Interviewer: The target is an SRPBCC domain-containing protein from a Flavobacteriales bacterium: MKTSSFKLQVTVHTTPQVIYDLLMDAKKHSALIGSKVKISQKVGGMFEVYDGYAHGVNLQLLPGQRIVQTWRANEAKWPKDHFSSIRFELQAIGKGRTRIVFHHKHVPADLVDNFKSGWREFYWEPLKAMFNT

The starting binder is a nanobody: QVQLQESGGGLVQAGGSLRLSCAASGTLINVHFMGWYRQAPGKEREFVAAINKLGYTLYADSVKGRFTISRDNAKNTVYLQMNSLKPEDTAVYYCAVVLRDAVTRRLYTYWGQGTQVTVSS

Predicted complex (target, then binder):
């Protein structure tokens, strides 16, 4: 099985804590992406996004700074028992703005372009539409 | 083409309430969210509240617990109930509608002309 990793970056005109809370709260996260989210706020707790299309477990939670999670999708090409990992790094860059450095590691290689597009469409575009007016 | 018309602004004393309305007309297909923004003199436009197509809401910390966003889908209208108003809430309030383009999948924002809210101390 071949995997690949990628990095995306976006600047959002709000604070790191607002973004952290948005990503870690089920209702706020659902408001952002337009689909139902279930998420525990504890390390070792589970999450599901897109009505169960993707799920994983919280590995590290540093409020306002970092979120690390296992992550897999219900795709036919996704290998049995394989989890990718995602990481959000939230960096304050002044004037109430945040740089998000996002890593998605160990993604099934055939799905990388699909997930790059998905993160842009469902996360970066809504974040920018909401805060980068 | 989407057109937005805000109403309900005005002058109110601190501690008072106002209800803003925004009527949306035109082609409203693939609405991602509708929301309210505000701009005080000399400041950048800032996010106030949003409501998405599923009814989930999001608020700026500065207004949480005092402001309530709601919508009437039959009238394509979004409301902002503003309670416990403070002088720092003084701003022009803008309605926004964000639509997802079916082909490009990009989001496009349409803005109203704004309504003035002034809170006296």
């Amino acid at each position: 099985m071949k995997t690949s990793s990628f990095k995306l970056q976006v600047t959002v005109h709000t604070t790191p804590q607002v973004i952290y809370d948005l990503l870690m709260d089920a209702k706020k996260h659902s408001a952002l992406i337009g689909s139902k989210v279930k998420i525990s706020q504890k390390v070792g707790g589970m999450f599901e996004v897109y009505d169960g299309y993707a799920h994983g477990v919280n590995l590290q939670l540093l409020p306002g700074q970092r979120i690390v999670q296992t992550w897999r999708a219900n795709e036919a090409k996704w290998p049995k028992d394989h989890f990718s990992s995602i990481r959000f790094e939230l960096q304050a860059i002044g004037k109430g703005r945040t740089r998000i450095v996002f890593h998605h590691k160990h993604v099934p290689a055939d799905l990388v372009d699909n997930f790059k597009s998905g993160w842009r469409e469902f996360y970066w575009e809504p974040l920018k539409a909401m805060f980068n007016t | 083409q989407v057109q937005l018309q805000e109403s309900g602004g005005g002058l109110v004393q601190a501690g008072g309430s106002l209800r803003l309305s925004c009527a949306a007309s035109g082609t409203l297909i693939n609405v991602h969210f509708m929301g309210w923004y505000r701009q005080a003199p000399g400041k950048e436009r800032e996010f106030v509240a949003a409501i998405n197509k599923l009814g989930y809401t999001l608020y700026a910390d500065s207004v949480k617990g005092r402001f309530t966003i709601s919508r009437d889908n039959a009238k394509n209208t979004v409301y902002l109930q503003m309670n416990s108003l403070k002088p720092e809430d003084t701003a022009v309030y803008y309605c926004a509608v964000v639509l997802r383009d079916a082909v490009t999948r990009r989001l496009y924002t349409y803005w109203g002309q704004g309504t003035q809210v002034t809170v006296s101390s």

Where do they meet?

Designer: Mostly on helical surface, across target residues 27 to 35 and 121 to 133. Binder CDR2 covers the first stretch, CDR3 faces target E121 through A129, and CDR1 bridges them, while framework aromatics lie against target M130, F131 and T133. Numbering is sequential along each chain, not an antibody scheme. All structures and binding effects here are predictions, not laboratory measurements.

Interviewer: Take binder edits F33L+Y56S. F33 rests on target A129 and M130, and Y56 on target K27, S30 and A31.

Designer: A large predicted loss against the starting design, our incumbent. No reliable pose emerges. Removing both rings probably sacrifices packing, though their shares cannot be separated.

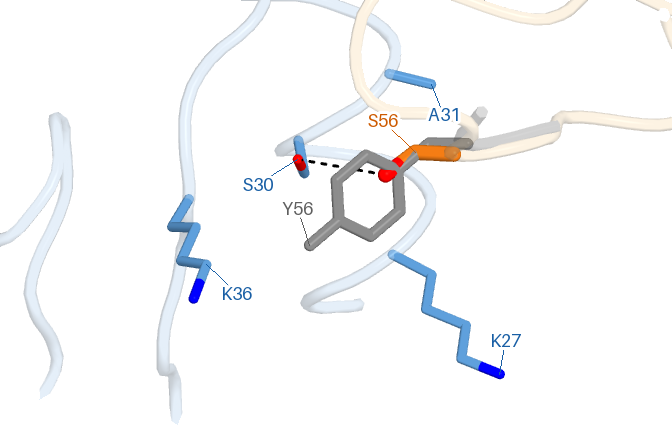
Y56S is shown near target K27, S30 and A31, with the old side chain gray, the new orange and target residues blue. The close-ups each come from a single predicted structure, whose polar contacts are dashed; only those that persist from model to model count as bonds in the text.

Interviewer: What about L54Q+R100D? L54 touches target S35, while R100 salt-bridges target E121 and hydrogen-bonds to its backbone.

Designer: The predicted effect is strongly negative, and the binder's placement is uncertain. Aspartate may repel the glutamate, but L54Q could contribute.

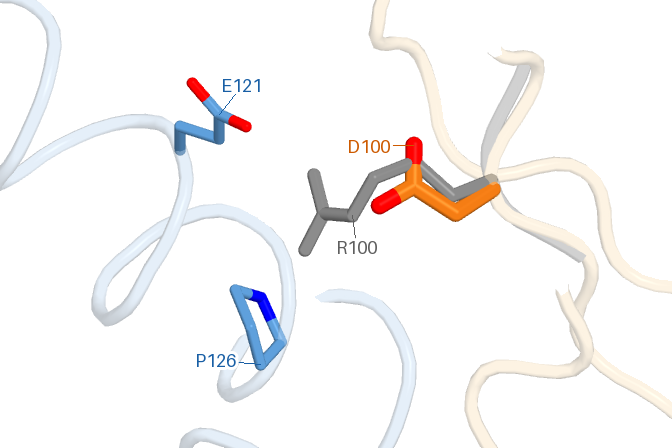
R100D is overlaid on the earlier pose beside target E121 and P126.

Interviewer: And V98T, in CDR3, where valine only grazes target A129?

Designer: A predicted gain, making this the incumbent. The similarly sized but more polar threonine also just grazes it. Elsewhere, binder F33 picks up target L32 and P126, and binder L58 reaches target A31, so the benefit may be indirect.

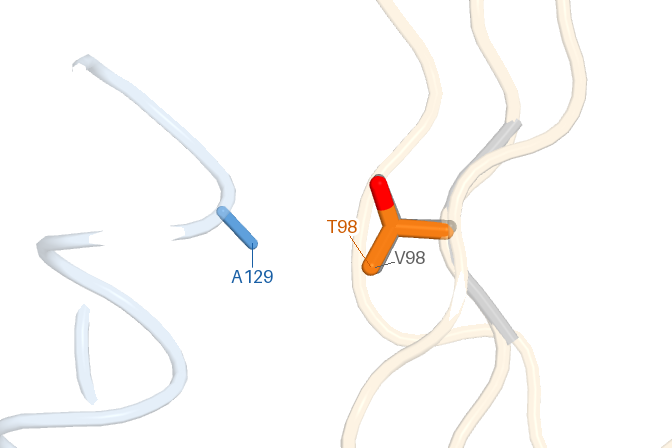
V98T appears beside target A129.

Interviewer: N52 lies against target A31, hydrogen-bonding to the target backbone at S30 and A31. What does N52G do?

Designer: It brings a large predicted loss, with no dependable pose. Glycine has no amide side chain to make those bonds and may also loosen CDR2.

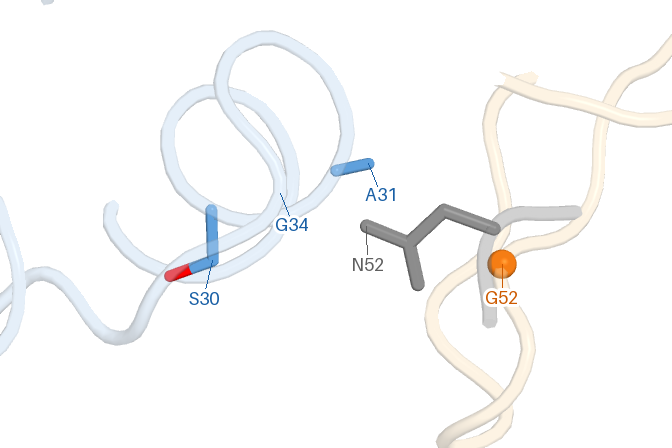
N52G is overlaid on the earlier pose near target S30, A31 and G34.

Interviewer: H32L+F33V changes CDR1. H32 bonds to target L32's backbone and touches target I33; F33 contacts target L32, P126 and M130.

Designer: The predicted loss is large, and the pose is unresolved. Leucine's side chain cannot hydrogen-bond and valine has less reach than phenylalanine; either could matter.

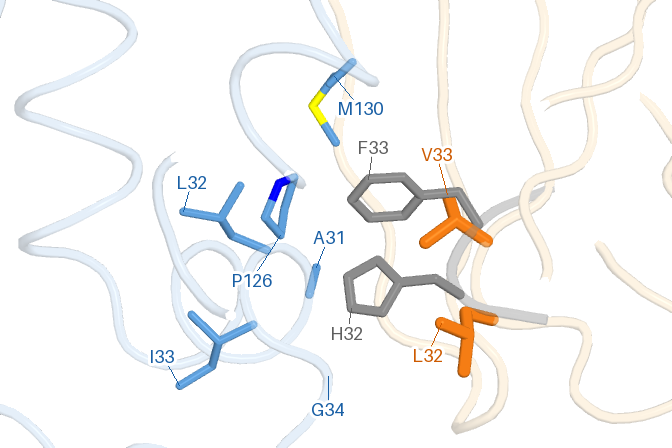
H32L+F33V is overlaid on the earlier pose near target L32, I33, P126 and M130.

Interviewer: How about F33M+L107R? Besides that same ring, it replaces a leucine lying across target E125, P126 and A129, with a backbone hydrogen bond to E125.

Designer: This variant has a strongly negative predicted effect and no convincing placement. Flexible side chains, one charged, may fit these surfaces poorly.

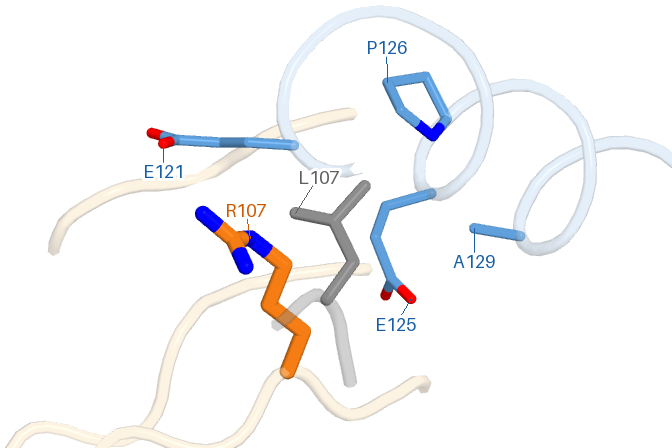
L107R is overlaid on the earlier pose by target E125, P126 and A129.

Interviewer: And N52D+R106N? N52 holds the target backbone at S30 and A31; R106 just brushes target E125.

Designer: A large predicted loss. The binder docks differently, with D52 hydrogen-bonding to target H82 and the target backbone at F83, and N106 skimming target M46. Aspartate lacks asparagine's donor group, which may undermine the original arrangement.

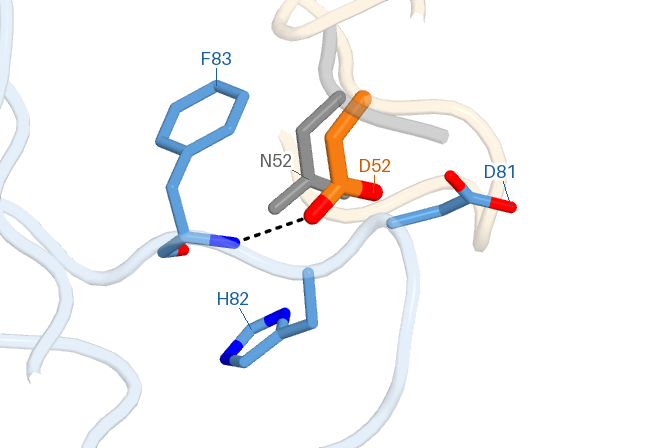
N52D appears near target D81, H82 and F83, with the old binder laid onto the new pose.

Interviewer: Consider M34N+R100H. M34, in CDR1, has no consistent target contact; R100 has its salt bridge and hydrogen bond to target E121.

Designer: The predicted effect is positive, and both edits join V98T in the incumbent. H100 hydrogen-bonds to target E121 and rests against it. Binder F33 trades target L32 for A129, binder R105 gains target S117, and binder L58 loses target A31. The compact ring may fit better, but this variant cannot apportion credit.

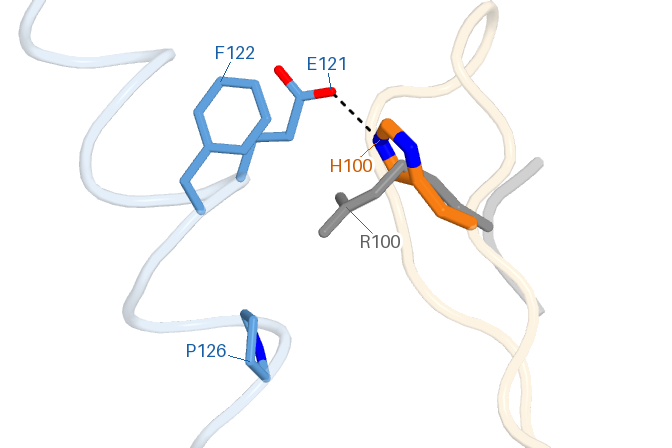
R100H appears with target E121, F122 and P126.

Interviewer: What of Y56F+R105Y? Y56 covers target K27, S30 and A31; R105 touches target S117 and salt-bridges target E121.

Designer: A large loss is predicted, without a trustworthy pose. Removing a positive charge beside the glutamate is a plausible cause, as is losing Y56's hydroxyl.

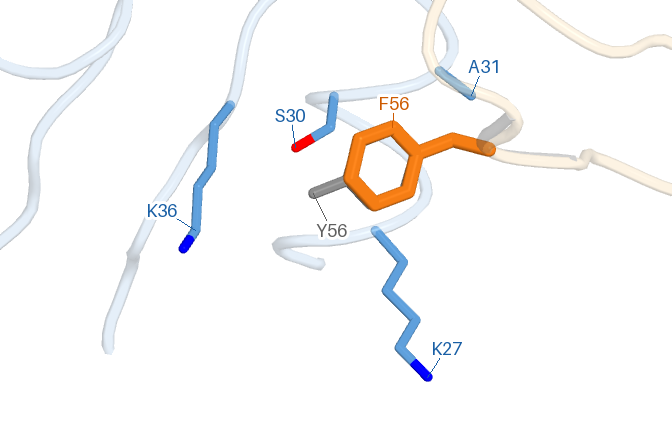
Y56F is overlaid on the earlier pose near target K27, S30 and A31.

Interviewer: N52I+L58I replaces the asparagine bonded to target S30 and A31, and a leucine nestled against target L22, K28 and M130.

Designer: The predicted effect is strongly negative, leaving no clear pose. Isoleucine cannot reproduce the amide's bonds, and its branching near the backbone may fit poorly at binder position 58.

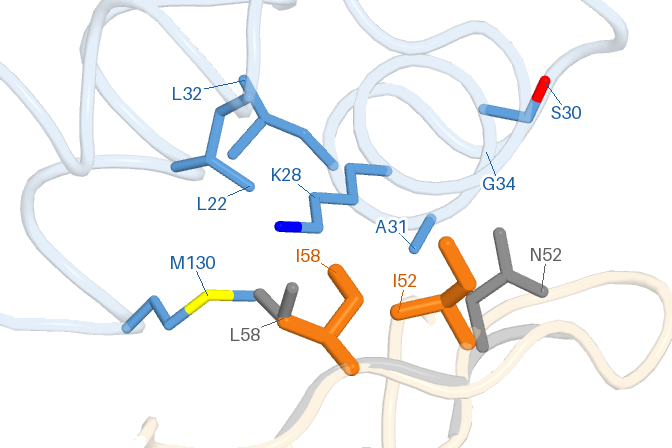
N52I+L58I is overlaid on the earlier pose among target L22, K28, S30, A31 and M130.

Interviewer: What about L107R alone, replacing the leucine on target E125, P126 and A129?

Designer: By itself it produces a large predicted loss. Arginine keeps that packing and bonds to target E121's backbone, but the backbone bond to target E125 disappears. Binder H32, R105 and R106 also lose packing against target I33, S117 and E125, respectively. Leucine probably seats the surrounding loops better, despite the acidic neighborhood.

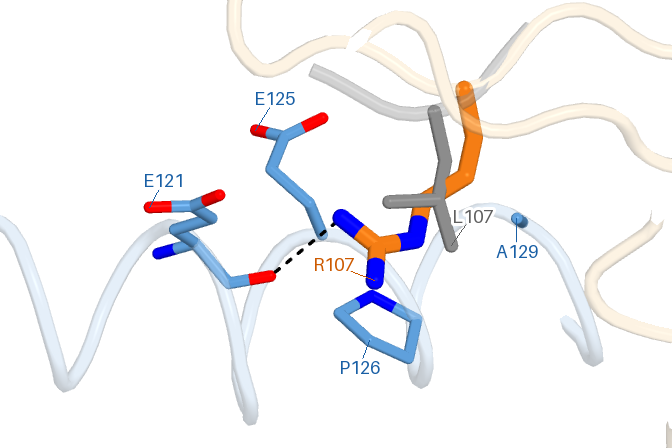
L107R appears with target E121, E125, P126 and A129.

Interviewer: H100R restores arginine where histidine touches and hydrogen-bonds to target E121. What follows?

Designer: A predicted loss. Arginine contacts that glutamate, salt-bridges it and bonds to its backbone, yet binder R105 and R106 lose packing on target S117 and E125. With binder N34 unchanged, histidine itself is favored, perhaps because it accommodates its neighbors.

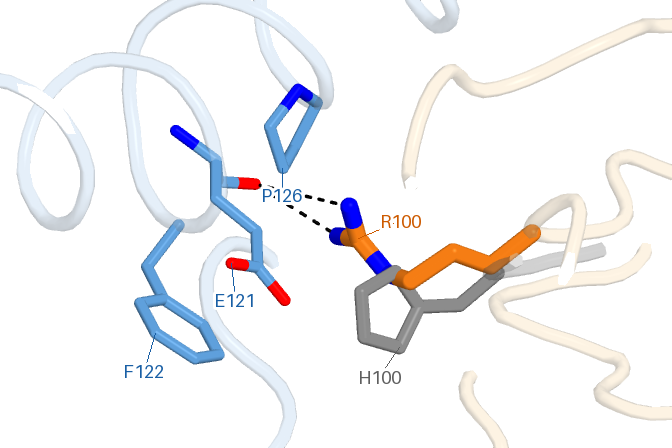
H100R appears beside target E121, F122 and P126.

Interviewer: And T98V, restoring valine where threonine scarcely reaches target A129?

Designer: That gives a predicted gain, so the incumbent now carries only M34N+R100H. Valine settles against target A129, a suitable nonpolar partner. Since threonine was favored earlier, the preference seems to depend on those other edits.

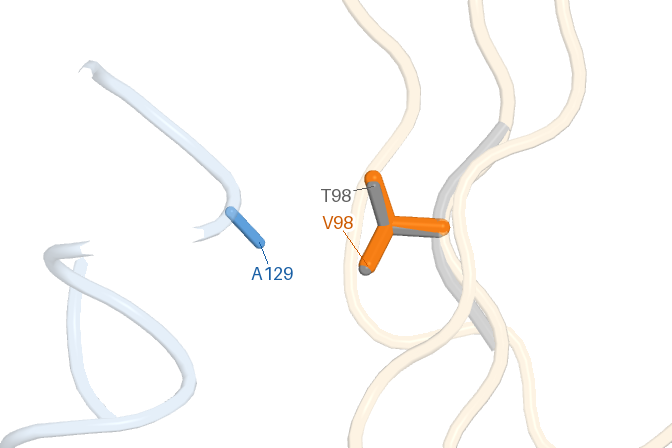
T98V appears next to target A129.

Interviewer: How does N52R+L54F fare? N52 bonds to the target backbone at S30 and A31; L54 leans on target loop residues G34 and S35.

Designer: It takes a large predicted loss, with no settled pose. The bulkier side chains may crowd CDR2's close approach to the target.

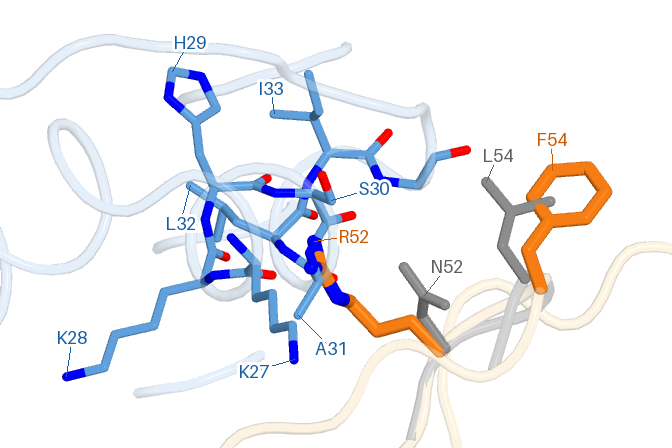
N52R+L54F is overlaid on the earlier pose near target S30, A31 and G34.

Interviewer: And L58F, at the leucine touching target L22, K28 and M130?

Designer: The predicted effect is strongly negative, and placement becomes unreliable. Phenylalanine is hydrophobic too, so size or shape is the likely problem.

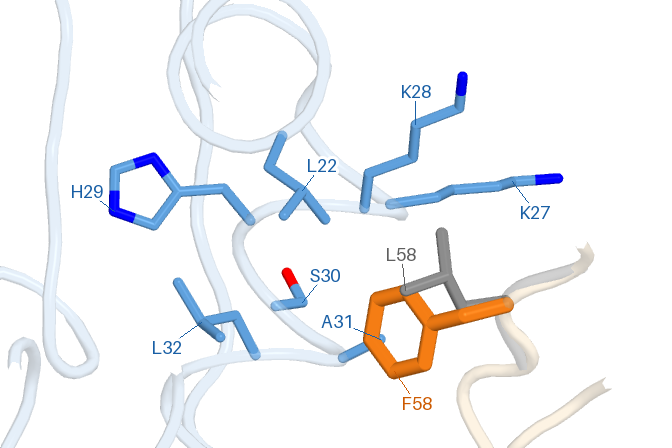
L58F is overlaid on the earlier pose near target L22, K28 and A31.

Interviewer: L58P+L107V changes that same leucine and the one across target E125, P126 and A129.

Designer: The result is a large predicted loss, with no credible pose. Proline may distort the binder's backbone, and valine may be too short to preserve the packing.

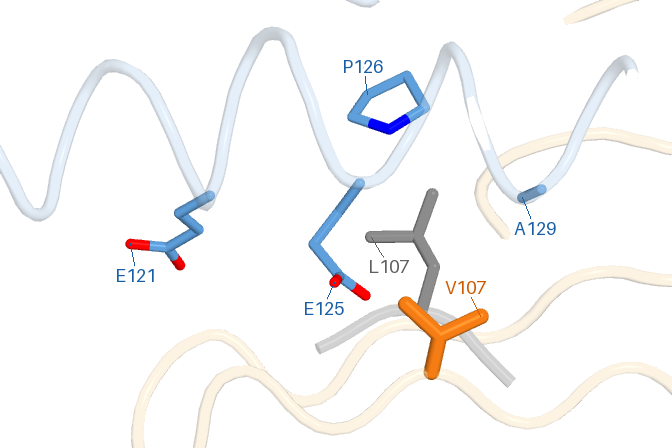
L107V is overlaid on the earlier pose beside target E125, P126 and A129.

Interviewer: What about K53R, in CDR2, where lysine rests on target G34?

Designer: Its predicted effect is negative. Arginine exchanges that packing for a hydrogen bond to the glycine's backbone. The contacts alone do not explain the loss.

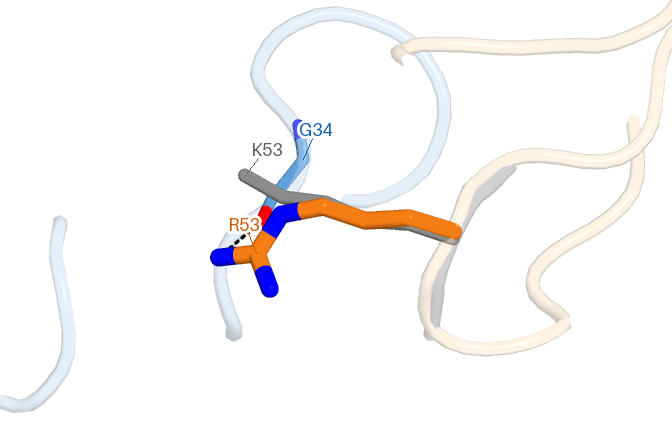
K53R appears beside target G34.

Interviewer: And Y56W+R106D? Y56 lies over target K27, S30 and A31; R106 now touches and salt-bridges target E125.

Designer: The predicted loss is large, with the pose in doubt. Aspartate probably repels the glutamate, and tryptophan may be too bulky, but neither edit is isolated.

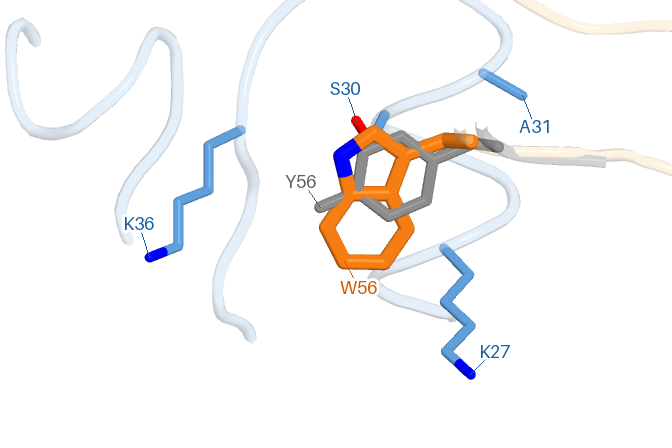
Y56W appears with target K27, S30, A31 and K36.

Interviewer: Which design comes out best overall?

Designer: The one carrying M34N+R100H, a large predicted gain over the start, with a confidently modelled interface: QVQLQESGGGLVQAGGSLRLSCAASGTLINVHFNGWYRQAPGKEREFVAAINKLGYTLYADSVKGRFTISRDNAKNTVYLQMNSLKPEDTAVYYCAVVLHDAVTRRLYTYWGQGTQVTVSS

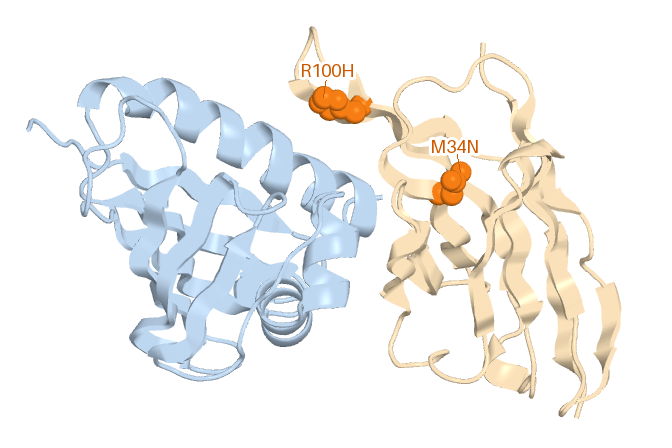
The final complex shows the target in pale blue and the binder in pale orange, with side chains differing from the start as orange spheres.

Interviewer: So what does this target want from a binder?

Designer: The predictions favor an amide at binder position 52, bonding to the target backbone at S30 and A31, and leucines at 58 and 107 against the helices. Single edits support each choice, and also favor histidine over arginine at 100 and lysine over arginine at 53. Valine suits 98 once N34 and H100 are present, though N34's own contribution is unclear.

Paired edits suggest, less firmly, keeping binder H32 for backbone bonding, F33 and Y56 for aromatic packing, L54 against the target loop, and positive R105 and R106 opposite target E121 and E125. Binder Y37, F47 and W111 add framework packing, but no variant probes them.

The predictions argue against acidic side chains facing those glutamates, against reshaping the packed leucines, and against adding arginine merely for a new hydrogen bond or salt bridge when it costs existing packing.